Designing a nanobody against ribosomal protein uS8

The surface this nanobody covers on uS8, a small ribosomal subunit protein from the Patescibacteria group, is made of a loop, a positively charged helix and a neighboring strand rich in glutamate.

Target: MKNKKTKKKIGNINYPVGDFLTRLKNGSLAGKKTVEVQPSRLIAAVAKVLREENYLEEIREEEKQLVLRMSYRKKEPVITDIKLISKPGLRIYITRDEIEKRRSPSILIVSTPKGVMSSREAIKKGVGGEVIAEIL

Starting nanobody: QVQLVESGGGLVQPGGSLRLSCAASRSLDDFLSVGWYRQAPGKERESVASHVTYGDANYADSVKGRFTISRDNAKNTVYLQMNSLKPEDTAVYYCTTLDFDSREESWGQGTQVTVSS

The two are predicted to dock like this:
């Protein structure tokens, strides 16, 4: 896919993983213990990364939904912010070298040829990819 | 659209162990979750154990610490290791799957487990 420098388009864009991450951010801000989401392979893969990075305490299935239990520390949610980076009309990529030069404590969720993974795992595997989101 | 074949049931004394197997006709990666239900005589079906692909294993309170769900993706097989069996565990055990895309549930025919002295 060619990388085009275009501004975000306005319209109805179906972006289930973006909607999922927005619901997770809103659930964290509201102090919710769990968030329920309709599964997809991409959403499940992103949830796995969040679980591995301890932003989620548990991933279970209930009533054909993914039920995600959010991590808390001292009654504060571990997730403090989620920034959507890529969108259907604007895909943002990052190289392994660019990931290594970051000084932020945040974690990127990166879709790579070797699967969906955290920025930390992407460095270990020597890959870059499309940045889905930044988790603070 | 998936065939599930359970095996490993039987008669066992209290305190004994059994390992149930469930062979699936498709890759286990096609499923959001796999699991085991049981139905005792005169009772409704209840979830015993489940495992979300990419997620966690979850257990009914009555079997926690005694039962373990596992999978072998190379053999398309789901297992239920049942230890410290009690008469209350007597039931027909069913393997279940939930498809990622269609969200259809599939069930095996069941295997009988009887715990009796």
């Amino acid at each position: 896919m060619k990388n085009k420098k275009t501004k975000k388009k306005i319209g109805n864009i179906n972006y289930p993983v973006g909607d999922f991450l927005t619901r997770l951010k809103n659930g964290s801000l509201a102090g919710k213990k769990t968030v329920e989401v309709q599964p997809s392979r991409l959403i499940a893969a992103v949830a796995k990364v969040l679980r591995e990075e301890n932003y989620l305490e548990e991933i279970r299935e209930e009533e054909k939904q993914l039920v995600l239990r959010m991590s808390y520390r001292k009654k504060e949610p571990v997730i403090t912010d989620i920034k959507l980076i890529s969108k259907p009309g604007l895909r943002i990529y990052i190289t392994r070298d660019e990931i290594e030069k970051r000084r932020s404590p945040s974690i990127l969720i990166v879709s790579t040829p070797k699967g969906v993974m955290s920025s930390r795992e992407a460095i270990k595997k020597g890959v870059g990819g499309e940045v889905i989101a930044e988790i603070l | 659209q998936v065939q599930l074949v359970e095996s490993g049931g039987g008669l066992v004394q209290p305190g004994g162990s059994l390992r149930l197997s469930c062979a699936a006709s498709r890759s286990l990666d096609d499923f959001l979750s796999v699991g085991w239900y049981r139905q005792a005589p005169g009772k409704e079906r209840e979830s015993v154990a489940s495992h979300v692909t990419y997620g966690d294993a979850n257990y009914a309170d009555s079997v926690k610490g005694r039962f373990t769900i596992s999978r072998d993706n190379a053999k398309n097989t789901v297992y239920l290791q049942m230890n410290s069996l009690k008469p209350e565990d007597t039931a027909v055990y069913y393997c279940t799957t939930l498809d990622f895309d269609s969200r259809e549930e599939s069930w095996g025919q069941g295997t009988q487990v009887t715990v009796s002295s």

Numbering is sequential along each chain, without an antibody scheme. The target's loop includes Gln38 and Pro39, its helix carries Arg41, Ala44, Lys48 and Arg51, and its strand runs through Ile59 and Glu61 before turning at Lys64. Every structure and binding change here is a computed prediction, unconfirmed by measurement.

1. Swapped into the starting design, L32I, Y54H and D56E severely impair predicted binding. Originally, binder Leu32 rests against target Pro39, Glu61 and Leu66, Tyr54 lies along the helix, and Asp56 pairs with target Arg51. The variant cannot be placed reliably, so contacts cannot explain the loss.

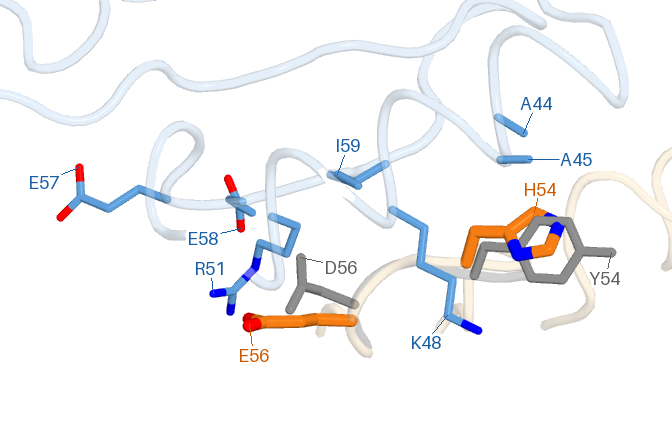
Y54H and D56E, overlaid on the earlier pose near target Lys48, Arg51 and Ile59, with old side chains gray, new ones orange and target residues blue. Here and below, any dashes link polar atoms that lie close in one sampled model; the text goes by what most predictions agree on, which may be fewer bonds.

2. The modeled complex suggests that D30K, L32T and D101T greatly loosen binding versus the starting design. Binder Lys30 brings positive charge near target Arg41, while Thr101 gives up a salt bridge to that arginine. The smaller Thr32 reaches only target Pro39. Any of these could contribute.

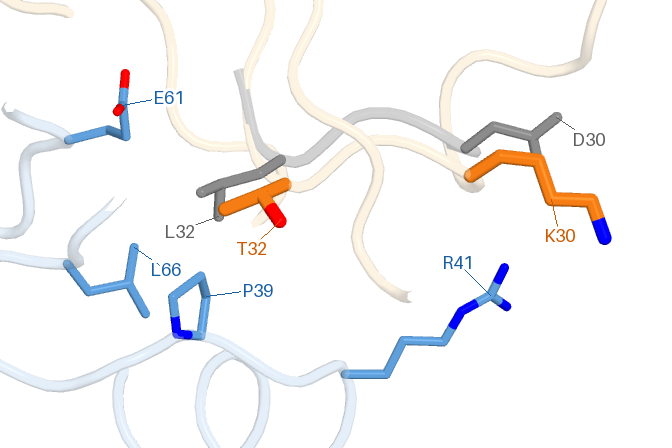
L32T and D30K with target Pro39, Arg41, Glu61 and Leu66.

3. Predicted binding after V52T is better than that of the starting design, and this variant becomes the best design so far. Threonine resembles valine in shape but carries a hydroxyl. It trades contact with target Ile59 for a hydrogen bond to the Glu61 backbone, and binder Ser33 also bonds to Glu61. These polar links probably explain the gain.

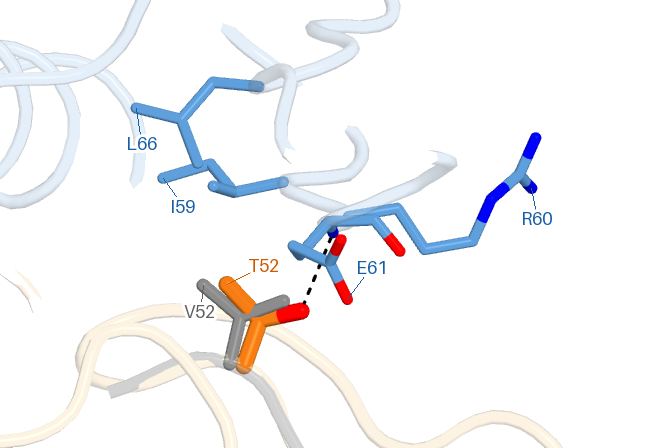
V52T with target Ile59, Arg60, Glu61 and Leu66.

4. Added to the best design so far, L32F, Y54H and E105R sharply weaken predicted binding. Binder Arg105 gains a salt bridge to target Glu61, Phe32 meets Lys64 instead of Leu66, and His54 covers less of the helix. The pose shifts and binder Thr52 loses its bond to the target backbone, which may outweigh the new bridge.

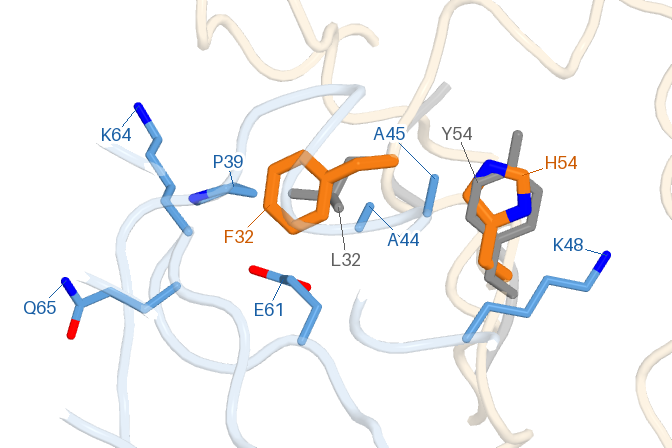
Y54H and L32F with target Pro39, Ala44, Lys48, Glu61 and Lys64.

5. Modeling suggests that L32F, T52V, Y54H and R103Q tighten binding versus the best design so far, and all are carried forward. Binder Phe32 adds target Lys64 to leucine's contacts, the restored Val52 reaches Ile59 and Leu66, and His54 retains only Lys48. Binder Gln103 hydrogen-bonds to target Gln38, while binder Ser50 and Asn58 gain bonds to Glu61. L32F and Y54H also appear in variant 4, so their value seems to depend on the accompanying residues.

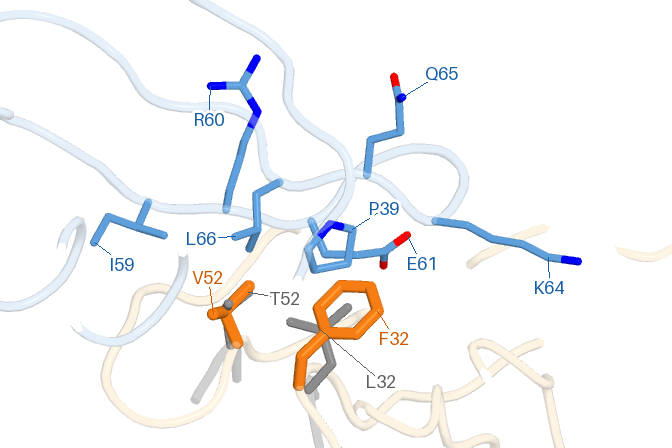
T52V and L32F with target Pro39, Ile59, Glu61 and Leu66.

6. With S33A, S102G and E105R, predicted binding is better than that of the best design so far, and this variant takes over. Binder residue 105 reverses charge and switches its salt bridge from target Lys64 to Glu61. Ala33 still touches Glu61, without serine's hydrogen bond, and position 102 has no lasting contact either way. Binder Asp101 loses its bridge to target Arg41. No replacement can take the credit alone.

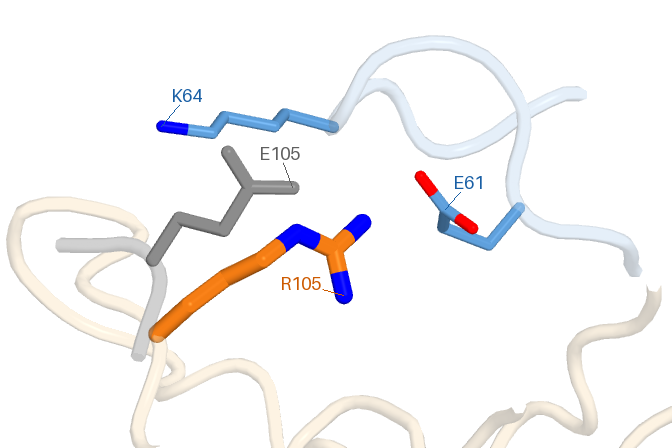
E105R with target Glu61 and Lys64.

7. Introduced into the best design so far, G55S severely impairs predicted binding. Binder Gly55 only grazes target Ile59, and serine adds little, yet hydrogen bonds from binder Asp30 to target Arg41 and from binder Ser50 to target Glu61 disappear. The CDR2 loop may need glycine's flexibility or small size.

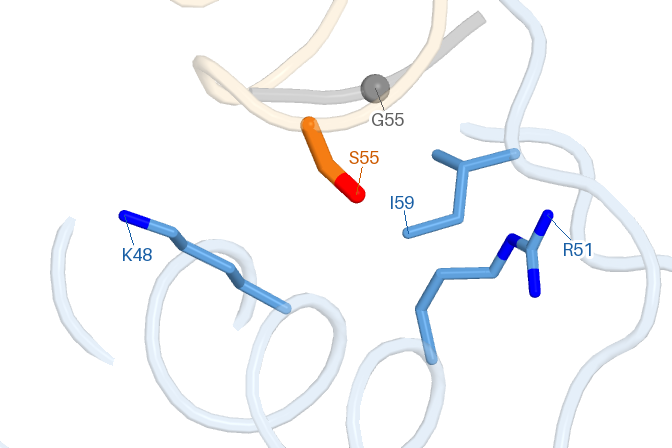
G55S with target Lys48, Arg51 and Ile59.

8. The model suggests that H54T, F100Y and R105K loosen binding relative to the best design so far. Each new side chain keeps its predecessor's partners. The losses lie elsewhere, in hydrogen bonds from binder Asn58 to the target strand and from binder Gln103 to the target loop.

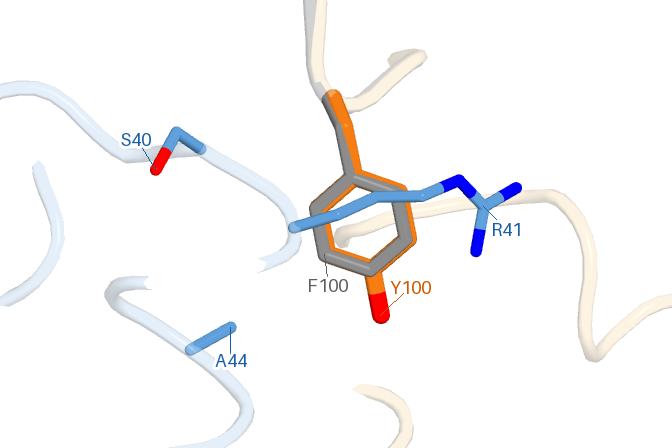
F100Y with target Ser40, Arg41 and Ala44.

9. Predicted binding after D30G, F32Y and F100Y is on par with the best design so far, which stays in place. Binder Gly30 loses the backbone bond to target Arg41, and Tyr100 leaves Ala44. Binder Tyr32 trades contact with target Glu61 and Gln65 for a hydrogen bond to the Lys64 backbone. Gains and losses may cancel.

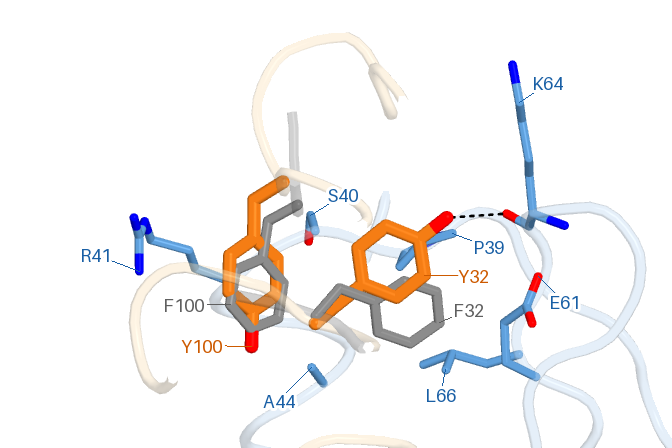
F32Y and F100Y with target Pro39, Arg41, Ala44 and Lys64.

10. Swapped into the best design so far, F32A, A33L and G55Y drastically reduce predicted binding. They remove the binder's ring from target Pro39 and Leu66, add bulk beside target Glu61 and replace the CDR2 glycine. No dependable pose emerges, so the cause remains open.

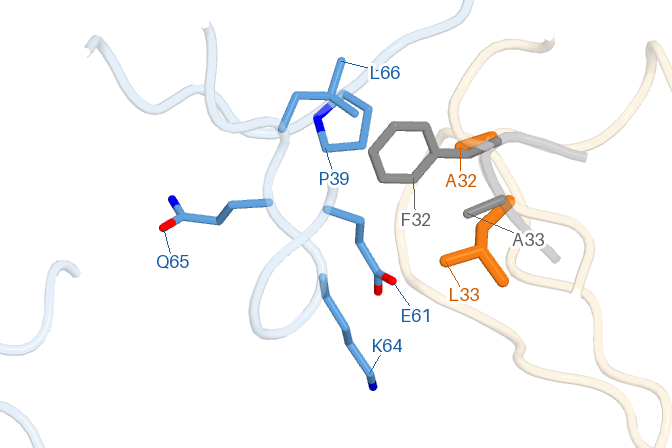
F32A and A33L with target Pro39, Glu61 and Leu66.

11. The modeled complex suggests that L98R greatly loosens binding versus the best design so far. Binder Leu98 sits against target Glu61 and Lys64. Arginine adds a salt bridge to the first and a bond to the second's backbone, but binder Asp30, Phe32 and Ala33 lose contacts. The long, charged side chain may disturb how CDR1 sits.

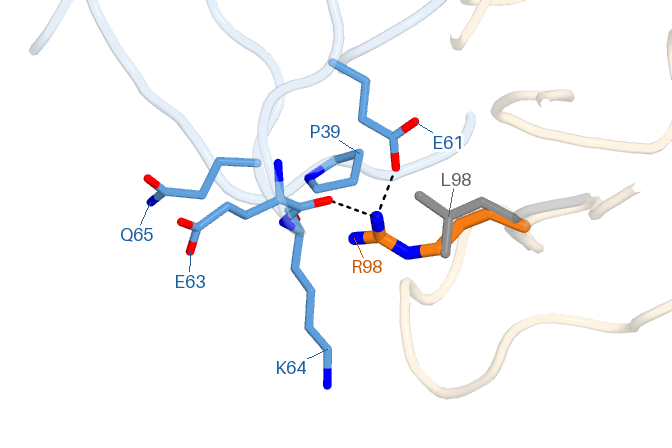
L98R with target Pro39, Glu61 and Lys64.

12. Predicted binding after F32G, S50G and Q103L is far worse than that of the best design so far. The binder loses its CDR1 ring and the side chains that hydrogen-bond to target Glu61 and Gln38. The placement is too uncertain to show which loss matters.

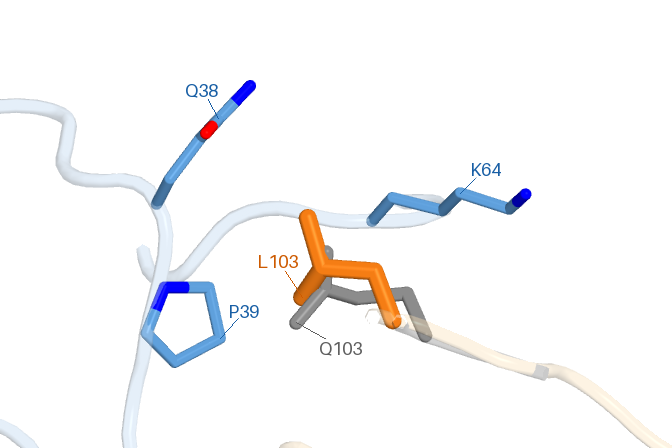
Q103L with target Gln38, Pro39 and Lys64.

13. Placed in the best design so far, D56S sharply weakens predicted binding. Binder Ser56 keeps the hydrogen bonds to the target's Ile59 backbone but cannot form aspartate's salt bridge with Arg51. Binder Gln103 also loses its bond to target Gln38. The missing negative charge is the likeliest cause.

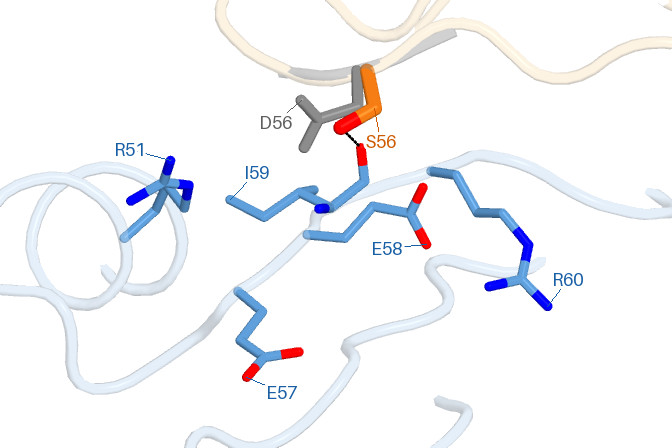
D56S with target Arg51, Glu58 and Ile59.

14. Modeling suggests that L98Q loosens binding versus the best design so far. Glutamine keeps contact with target Lys64 but leaves Glu61, and binder Gln103 loses its hydrogen bonds to target Gln38 and Pro39. Together with L98R, this suggests that nonpolar leucine better suits the carbon stems of Glu61 and Lys64.

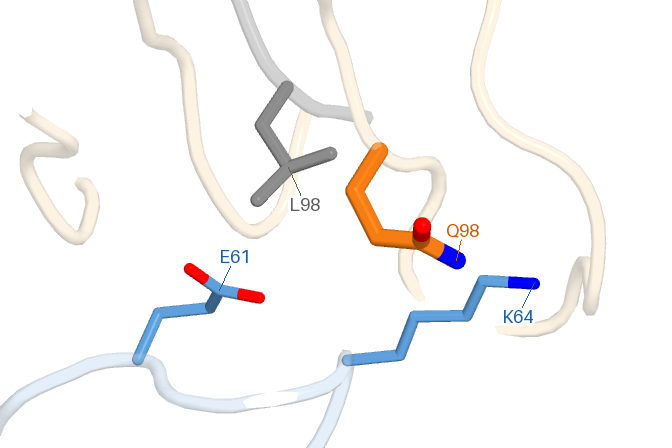
L98Q with target Glu61 and Lys64.

15. After D30E, F32Q, H54I and Q103L, predicted binding is far worse than that of the best design so far. Binder Ile54 gains contact with target Ala44 and Ile59. However, Glu30 loses the bond to target Arg41, Gln32 leaves Glu61 and Gln65, and Leu103 no longer bonds to Gln38 or Pro39. The added packing apparently cannot compensate.

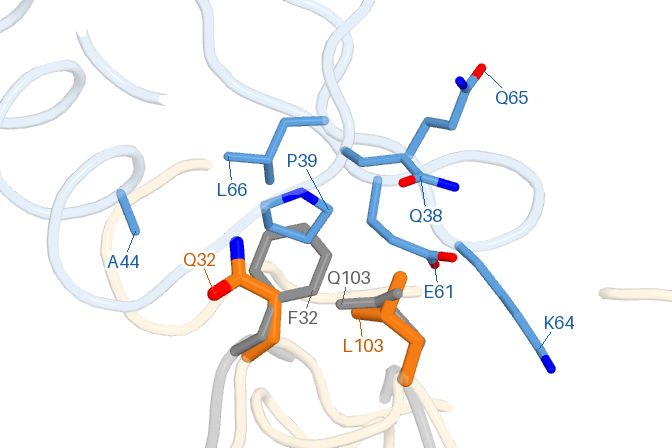
Q103L and F32Q with target Gln38, Pro39, Gln65 and Leu66.

16. Added to the best design so far, G55S, L98F, F100Y and Q103L severely impair predicted binding. The binder's rings at 98 and 100 keep the previous partners, while Leu103 gives up glutamine's hydrogen bonds. Binder Asp30 and Ser50 lose the same bonds as with G55S alone, so that replacement may account for much of the drop.

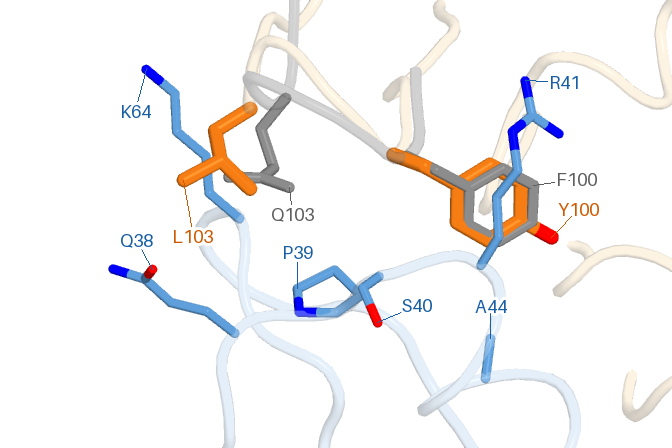
F100Y and Q103L with target Gln38, Pro39, Arg41 and Ala44.

17. The model suggests that D30E, A33G and D56G greatly loosen binding versus the best design so far. No trustworthy pose is available to explain it. Binder Gly56 cannot pair with target Arg51, however, so the result is consistent with D56S.

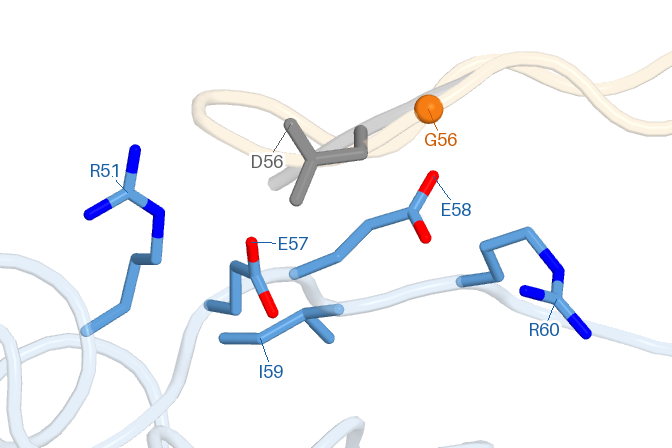
D56G with target Arg51, Glu58 and Ile59.

18. Predicted binding after G55N is far worse than that of the best design so far. Binder Asn55 makes no persistent contact with the target, yet Asp30 and Ser50 again lose hydrogen bonds. As with serine, the effect seems indirect, perhaps through the shape of CDR2.

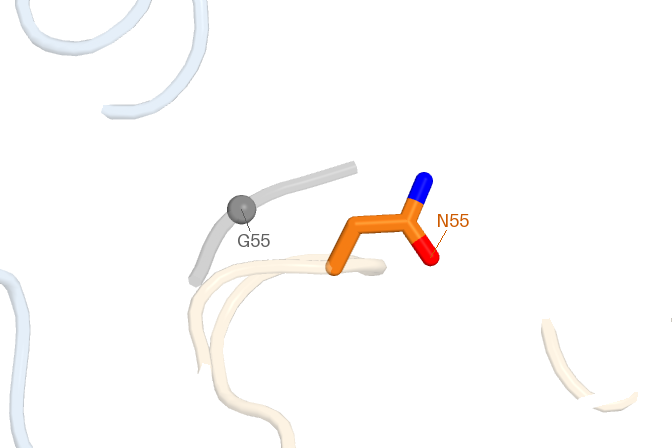
G55N, with the old binder overlaid on the new pose and no target residue near enough to draw.

The best design overall is variant 6, which carries L32F, S33A, Y54H, S102G, R103Q and E105R. Its interface is modeled with confidence, and it is predicted to bind far better than the starting nanobody.

Final nanobody: QVQLVESGGGLVQPGGSLRLSCAASRSLDDFFAVGWYRQAPGKERESVASHVTHGDANYADSVKGRFTISRDNAKNTVYLQMNSLKPEDTAVYYCTTLDFDGQERSWGQGTQVTVSS

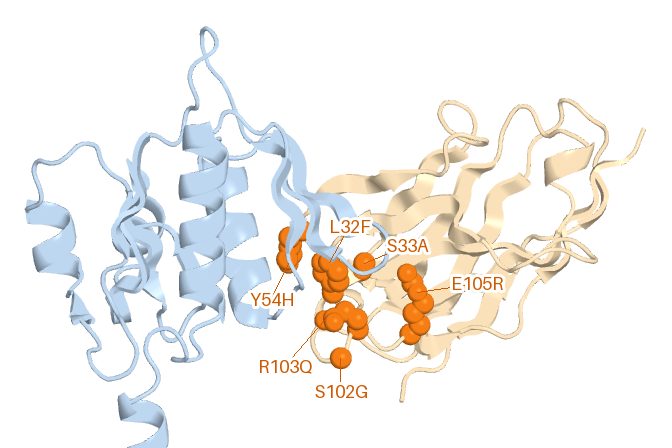
The final complex, with the target pale blue, the binder pale orange and side chains that differ from the start as orange spheres.

The predictions favor a binder that follows the target's strand and surrounds Glu61. The clearest preferences are a negative aspartate at binder position 56 facing target Arg51, glycine at 55, and leucine at 98 against target Glu61 and Lys64. Support from combined replacements points to an aromatic ring at 32 over target Pro39 and Leu66, a hydrogen-bonding glutamine at 103 beside Gln38, and arginine at 105 pairing with Glu61. Binder Ser50 and Asn58 add hydrogen bonds to Glu61, a compact valine or threonine at 52 fits the strand, and a ring at 100 covers the start of the helix.

The predictions argue against adding a side chain at 55, removing the charge at 56 or making 98 polar, and more tentatively against shrinking 32 or placing positive charge near target Arg41. A new salt bridge looks worthwhile only when the surrounding contacts largely survive.